# Designing a minibinder against archaeal Rpo5

The target is Rpo5, a subunit of the DNA-directed RNA polymerase of Archaea. Its site consists of an exposed β-strand and the neighboring helices and loops.

Target sequence: MAAADTNSFNILKHNLVPEHHLLNEEEANEVLTKLGITRDQLPKIKTSDAVIQVLESIHGPVAEGSVIKIIRKSETAQEFTVYRLVTRG

The starting design is a 91-residue minibinder: LRRYEDLLTIDGDRIKIEMYGMKDVSNEELDFAAVVMLELFREVRRLKRRILSMNRSTIRMIVDGRRFVANLRRRSDGSFRLEIVELDDSQ

Co-folded model of the target and the binder:
Amino acid sequence: MAAADTNSFNILKHNLVPEHHLLNEEEANEVLTKLGITRDQLPKIKTSDAVIQVLESIHGPVAEGSVIKIIRKSETAQEFTVYRLVTRG
Amino acid sequence: LRRYEDLLTIDGDRIKIEMYGMKDVSNEELDFAAVVMLELFREVRRLKRRILSMNRSTIRMIVDGRRFVANLRRRSDGSFRLEIVELDDSQ
Repeated sequence: MAAADTNSFNILKHNLVPEHHLLNEEEANEVLTKLGITRDQLPKIKTSDAVIQVLESIHGPVAEGSVIKIIRKSETAQEFTVYRLVTRG
Repeated sequence: LRRYEDLLTIDGDRIKIEMYGMKDVSNEELDFAAVVMLELFREVRRLKRRILSMNRSTIRMIVDGRRFVANLRRRSDGSFRLEIVELDDSQ
């Protein structure tokens, strides 16, 4: 029997494993329009982040200013999406 | 996790939260935000009929001993503007 779980991984116990998607410019603009926000208002992710490095190993260079879509779906029709703006760092 | 703004959509049994208003935060802070969102999903499902009948709703949550308030404001397209604020000890 497992002794304990960390709080940082509780969402993963419910099979909410994140999917990461690099959006093209048209897709990114559609998202920003839907949300009614500017690109600067997105939470940021630095090019040095491990997620970006993995994406680069798969898709080639990820430019500053790109938008990453991170989506978690549950069996119960719950969907949690985060969009992040790639910044240099 | 003090404050961020999101978009919440309720379409039948589907509940979708799109997070866009957070400032520069760590991956750890975003992981905790996901835990808060899981609790919010539970509350929105429980209070669904009330939320859909109102232009504004407030949901209070306790996550890992920390108190949060989610404010929902209906938009013209039927979705909700979502603001989540953590309450400190003086609140």

The binder's second strand pairs with target residues Ala77 to Thr81, and its first helix lies across target Phe80. Every structure and binding outcome here comes from prediction, with nothing measured. Each variant carries one substitution in the binder and is compared with the reference, the best design so far.

## The second strand and adjoining loop

Q: Binder Ile15 forms backbone hydrogen bonds with target Ala77 and Glu79. What does Ile15→Val do?

A: Predicted affinity is about the same, so the reference stays. Valine keeps those bonds, which need no particular side chain. Elsewhere, binder Asp31 gains a salt bridge to target Arg72.

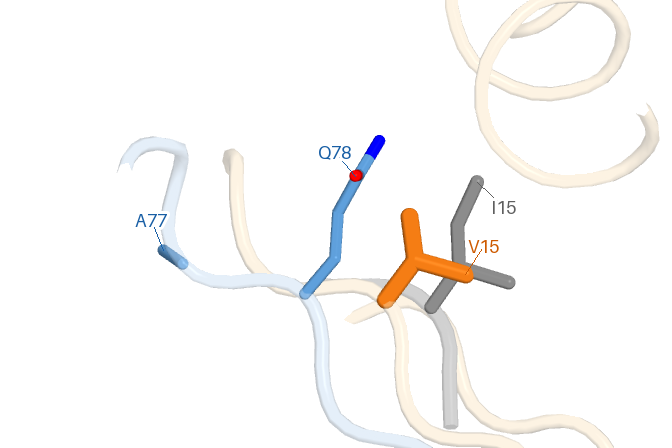
Ile15→Val near target Ala77 and Gln78, with the old side chain gray, the new one orange and target residues blue. Here and below, any dashes link polar atoms that lie close in one sampled model; the text counts only contacts that most of the models share.

Q: Lys23, in a binder loop, has no steady contact with the target. How does Lys23→Tyr fare?

A: It is a poorer predicted binder and is dropped. The complex cannot be modelled with confidence, and the original contacts do not explain why.

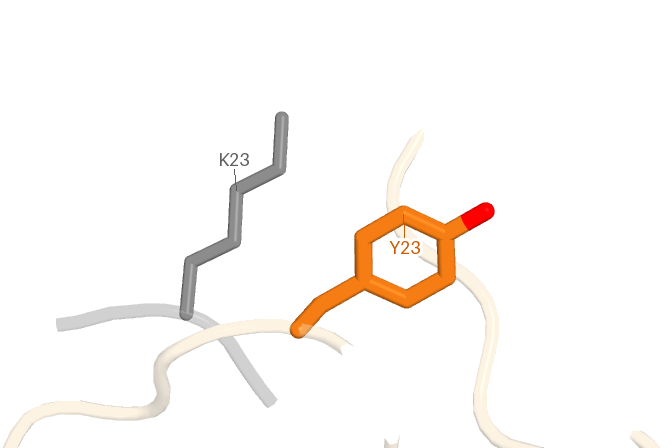
Lys23→Tyr, with no target residue close enough to draw.

Q: Binder Tyr20 rests against target Leu35 and Ile37. What follows from Tyr20→Asp?

A: Computed binding goes down, and tyrosine stays. No reliable binding mode emerges, probably because a short, charged side chain cannot cover this hydrophobic patch as the ring does.

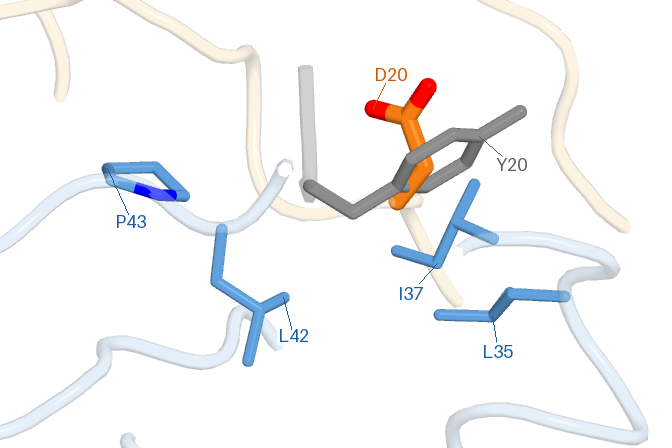
Tyr20→Asp beside target Leu35, Ile37, Leu42 and Pro43.

## The fifth strand, the loop and the first helix

Q: Glu83, in the binder's fifth strand, makes no lasting target contact. What about Glu83→Leu?

A: Predicted affinity is higher, and this variant becomes the reference. Leu83 also stays clear of the target, but binder Val25 now touches target Pro43 and makes a backbone hydrogen bond to target Arg84, while binder Leu30 reaches target Val82. The effect seems indirect, perhaps a settling of the binder's fold.

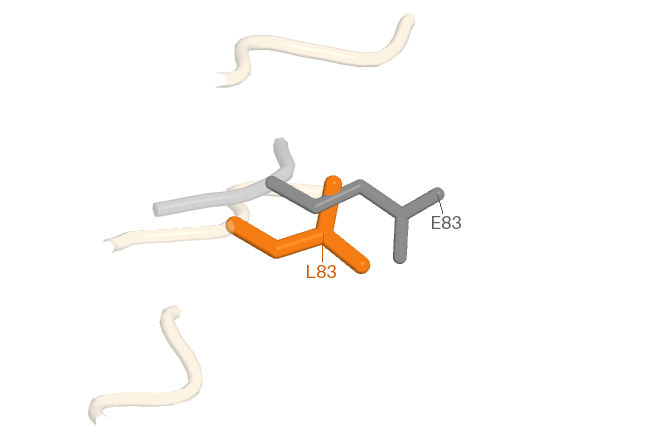
Leu83 in place of Glu83, with no target residue nearby.

Q: Given those contacts of the loop residue Val25 with target Pro43 and Arg84, what does Val25→Leu do?

A: The variant is inferior by the score, so valine remains. Its placement on the target becomes uncertain; the longer side chain may fit this spot less well.

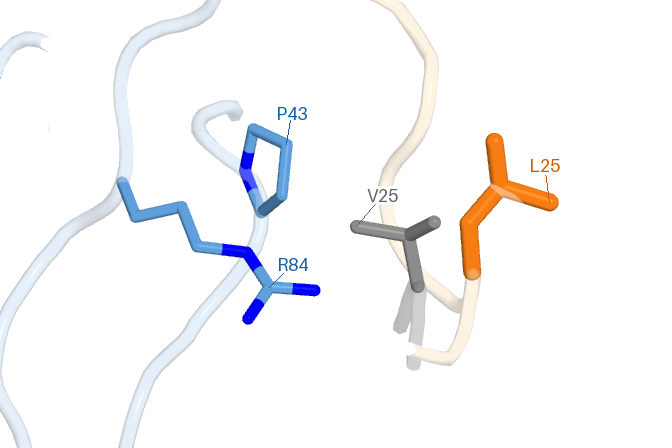
Val25→Leu next to target Pro43 and Arg84.

Q: Leu30, in the binder's first helix, lies against target Val82 and Arg84. How does Leu30→Arg compare?

A: Computed binding goes down sharply, and the variant is discarded. No dependable complex is predicted. Arginine plausibly spoils the nonpolar packing and brings a positive charge close to target Arg84.

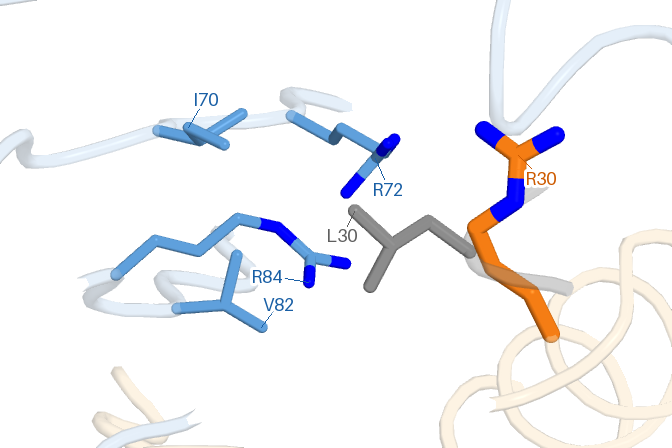
Leu30→Arg among target Ile70, Arg72, Val82 and Arg84.

## Along the paired strand and the helix face

Q: Binder Ile15 still pairs through its backbone with target Ala77 and Glu79. What happens with Ile15→Leu?

A: This is a better predicted binder and the new reference. The backbone bonds persist, while binder Asn27 loses a hydrogen bond to target Arg84 and binder Ala33 loses contact with target Phe80. These changes do not explain the gain. Since valine made little difference, leucine's shape may simply fit better.

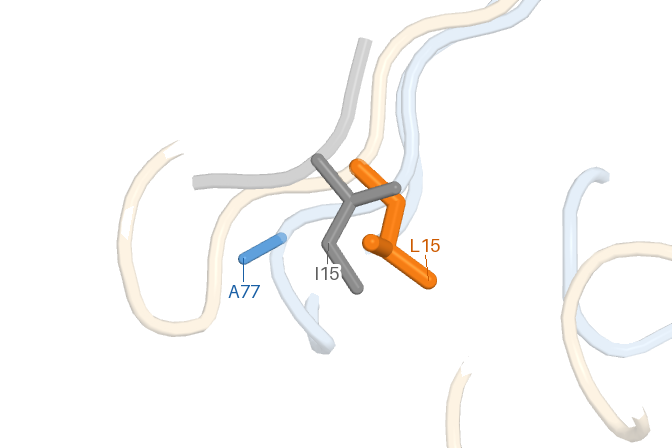
Ile15→Leu beside target Ala77.

Q: Phe41, on the binder's first helix, covers target Gln78, Glu79 and Phe80. What is the effect of Phe41→Tyr?

A: The modelled interface deteriorates greatly, so phenylalanine is kept. Tyrosine still touches target Gln78 and hydrogen-bonds to the backbone of Glu79, but no longer packs against Glu79 or Phe80. Accommodating the hydroxyl probably shifts the ring, costing more than the new bond returns.

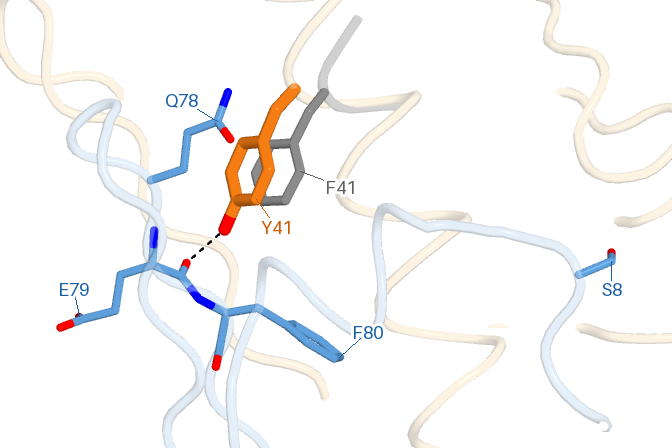
Phe41→Tyr with target Ser8, Gln78, Glu79 and Phe80.

Q: Binder Glu18 forms a salt bridge with target Lys34, and both hydrogen-bonds to and leans on target Tyr83. How does Glu18→Ser fare?

A: Predicted affinity is far lower, and the reference stands. The model finds no convincing pose. Serine likely lacks both the reach and the charge these partners need.

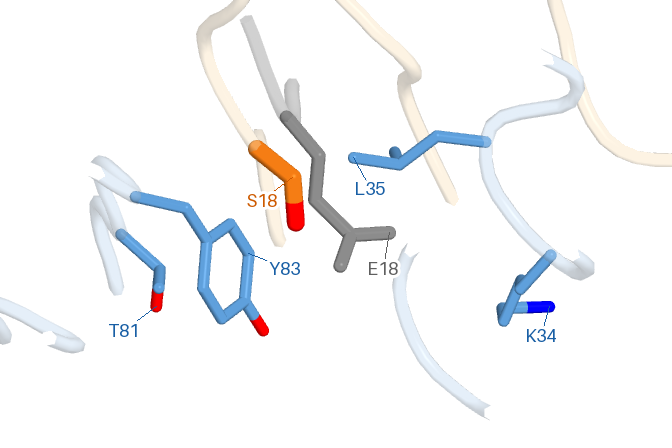
Glu18→Ser near target Lys34, Leu35, Thr81 and Tyr83.

Q: In the current reference, binder Leu30 packs against target Val82. What does Leu30→Asp bring?

A: It is a much poorer predicted binder and is set aside. Again the binding mode is uncertain. With both charges faring badly here, the shared cause is probably the loss of hydrophobic packing.

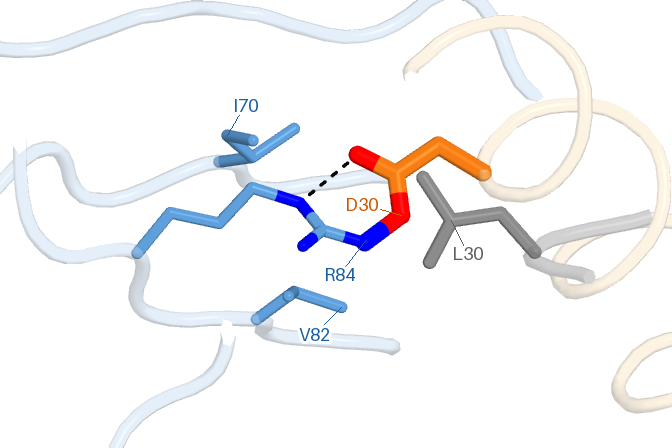
Leu30→Asp near target Ile70, Val82 and Arg84.

## The first strand and the central contacts

Q: Asp6, in the binder's first strand, has no consistent partner on the target. What comes of Asp6→Ala?

A: Computed binding goes up, and the substitution joins Leu83 and Leu15 in the reference. Ala6 makes no steady contact either, but binder Arg45 gains a hydrogen bond to target Gln78. Aspartate is poorly suited to strands, so replacing it may steady the binder's sheet.

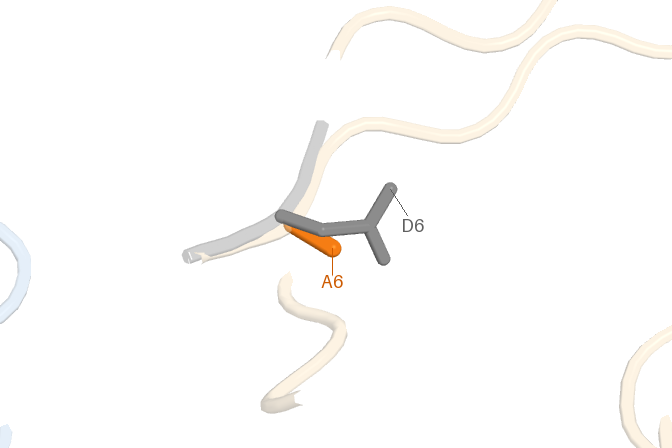
Asp6→Ala, with no target residue within drawing range.

Q: Ala34, in the binder's first helix, touches target Arg72 and Phe80. How does Ala34→Glu compare?

A: The two are about level by the score, and alanine stays. Glutamate keeps both contacts and adds a salt bridge to target Arg72. However, binder Lys16 comes near the like-charged target Lys69, and binder Arg45 loses its bond to the backbone of target Thr76. Gains and losses may cancel.

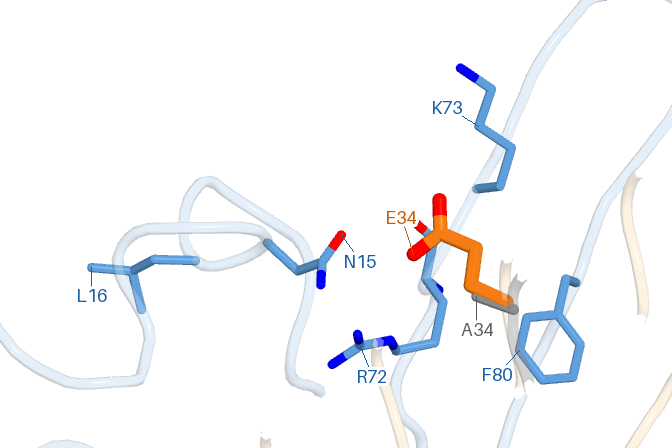
Ala34→Glu with target Asn15, Leu16, Arg72, Lys73 and Phe80.

Q: Binder Val25 now contacts only target Pro43. What does Val25→Leu do in this updated reference?

A: Predicted affinity is lower, and valine is retained. Leucine touches target Pro43 and Arg84 and makes a backbone hydrogen bond to the latter, so the contacts do not account for the decline. Both tests suggest that the loop prefers the compact valine.

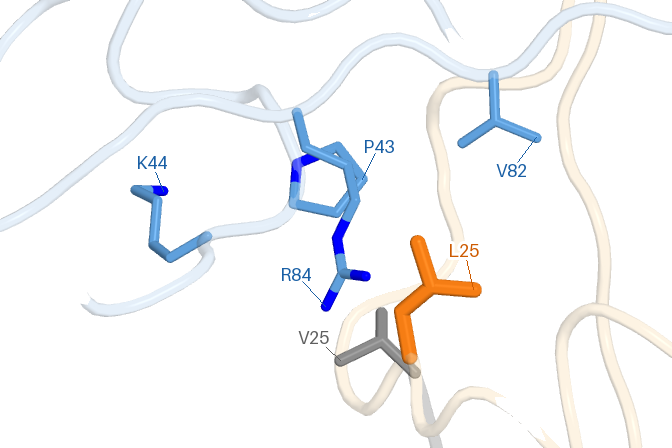
Val25→Leu among target Pro43, Lys44, Val82 and Arg84.

Q: Binder Met19 lies on target Phe80 and Val82, with backbone hydrogen bonds to target Thr81 and Tyr83. What follows from Met19→Asp?

A: The modelled interface deteriorates severely, and the variant is rejected. Aspartate keeps the contacts with target Phe80 and Thr81 but loses Val82 and Tyr83, and binder Arg45 lets go of target Gln78. A charge on this nonpolar surface probably loosens both the packing and the strand pairing.

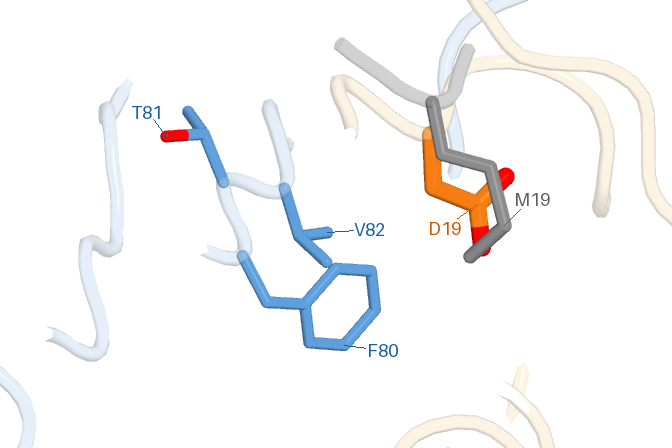
Met19→Asp against target Phe80, Thr81 and Val82.

## The outer strands and the tail

Q: Arg3, in the binder's first strand, does not steadily touch the target. What does the charge reversal Arg3→Glu do?

A: Computed binding is essentially unchanged, as is the reference. Glu3 also lacks a partner, which may be why its charge matters little. Binder Val35 and Leu38 pick up contacts with target Leu12, without evident benefit.

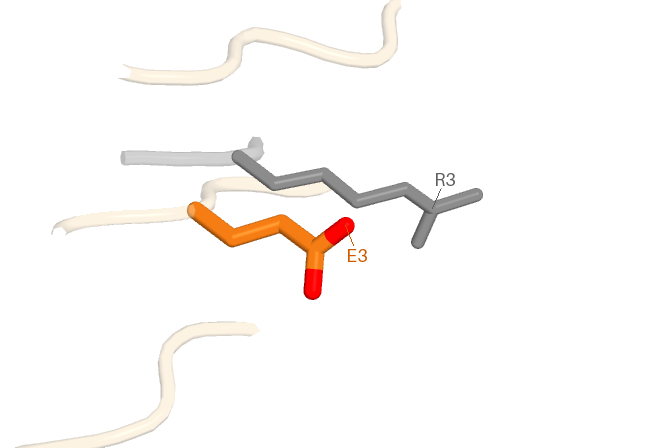
Arg3→Glu, with no target residue close enough to show.

Q: Arg14, in the binder's second strand, only grazes target Ala77 and Glu79. How does Arg14→Lys fare?

A: Predicted affinity holds about steady, and arginine stays. Lysine brushes target Ala77 alone. Preserving the charge at such a marginal contact probably disturbs little.

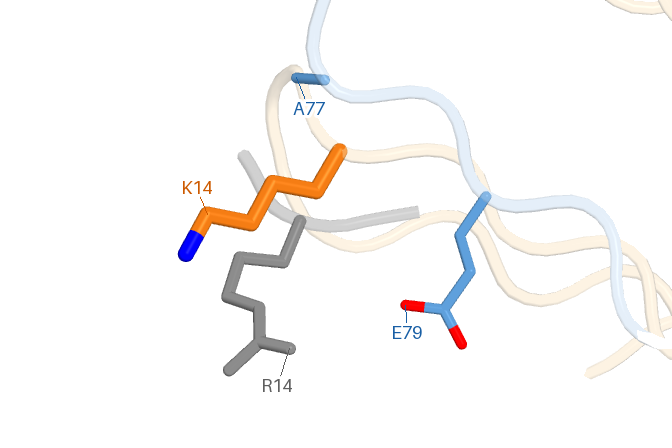
Arg14→Lys near target Ala77 and Glu79.

Q: Asp88, in the binder's tail, has no regular target contact. What about Asp88→Glu?

A: The variant is a comparable predicted binder and is not adopted. Glutamate likewise stays off the target, so a neutral result is unsurprising.

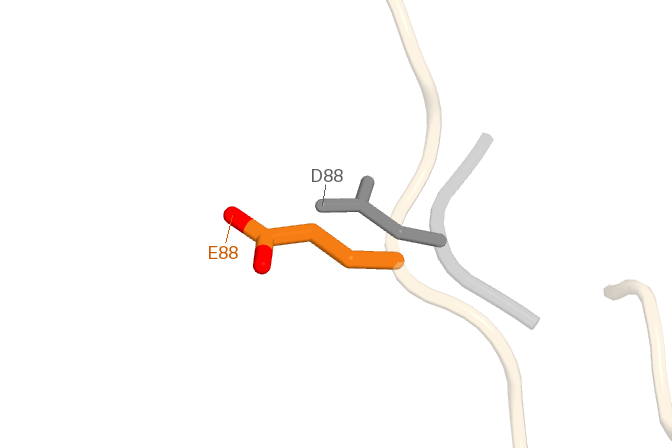
Asp88→Glu, with no target residue in range.

## What the target asks of a binder

The best design combines Asp6→Ala, Ile15→Leu and Glu83→Leu. It is a far better predicted binder than the start, with a confidently modelled interface.

Final sequence: LRRYEALLTIDGDRLKIEMYGMKDVSNEELDFAAVVMLELFREVRRLKRRILSMNRSTIRMIVDGRRFVANLRRRSDGSFRLLIVELDDSQ

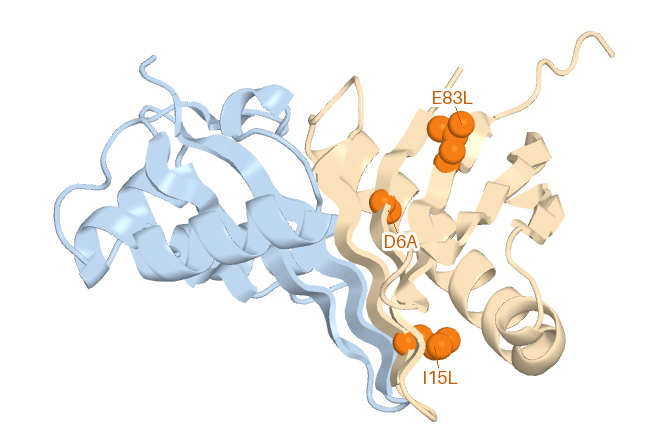
The final complex, with the target pale blue, the binder pale orange and side chains that differ from the start as orange spheres.

The predictions favor a binder strand that pairs, through positions 15, 17 and 19, with the target backbone from Ala77 to Tyr83. Its side chains need to match their neighbors: a long acidic residue at 18 for target Lys34 and Tyr83, a hydrophobic one at 19 for target Phe80 and Val82, and a large one such as tyrosine at 20 for target Leu35 and Ile37. On the helix, they favor leucine at 30 and phenylalanine at 41, with compact valine at 25 in the preceding loop. Binder Asp31 and Arg45 add polar links to target Arg72, Thr76 and Gln78, though neither position is varied here.

The models argue against charge at binder positions 19, 20 and 30, shortening Glu18, adding a hydroxyl to Phe41, enlarging Val25 and placing tyrosine at 23. An extra hydrogen bond or salt bridge does not by itself raise predicted affinity. The favored Ala6, Leu15 and Leu83 add no direct target contact, which suggests that the fold presenting the interface deserves attention too.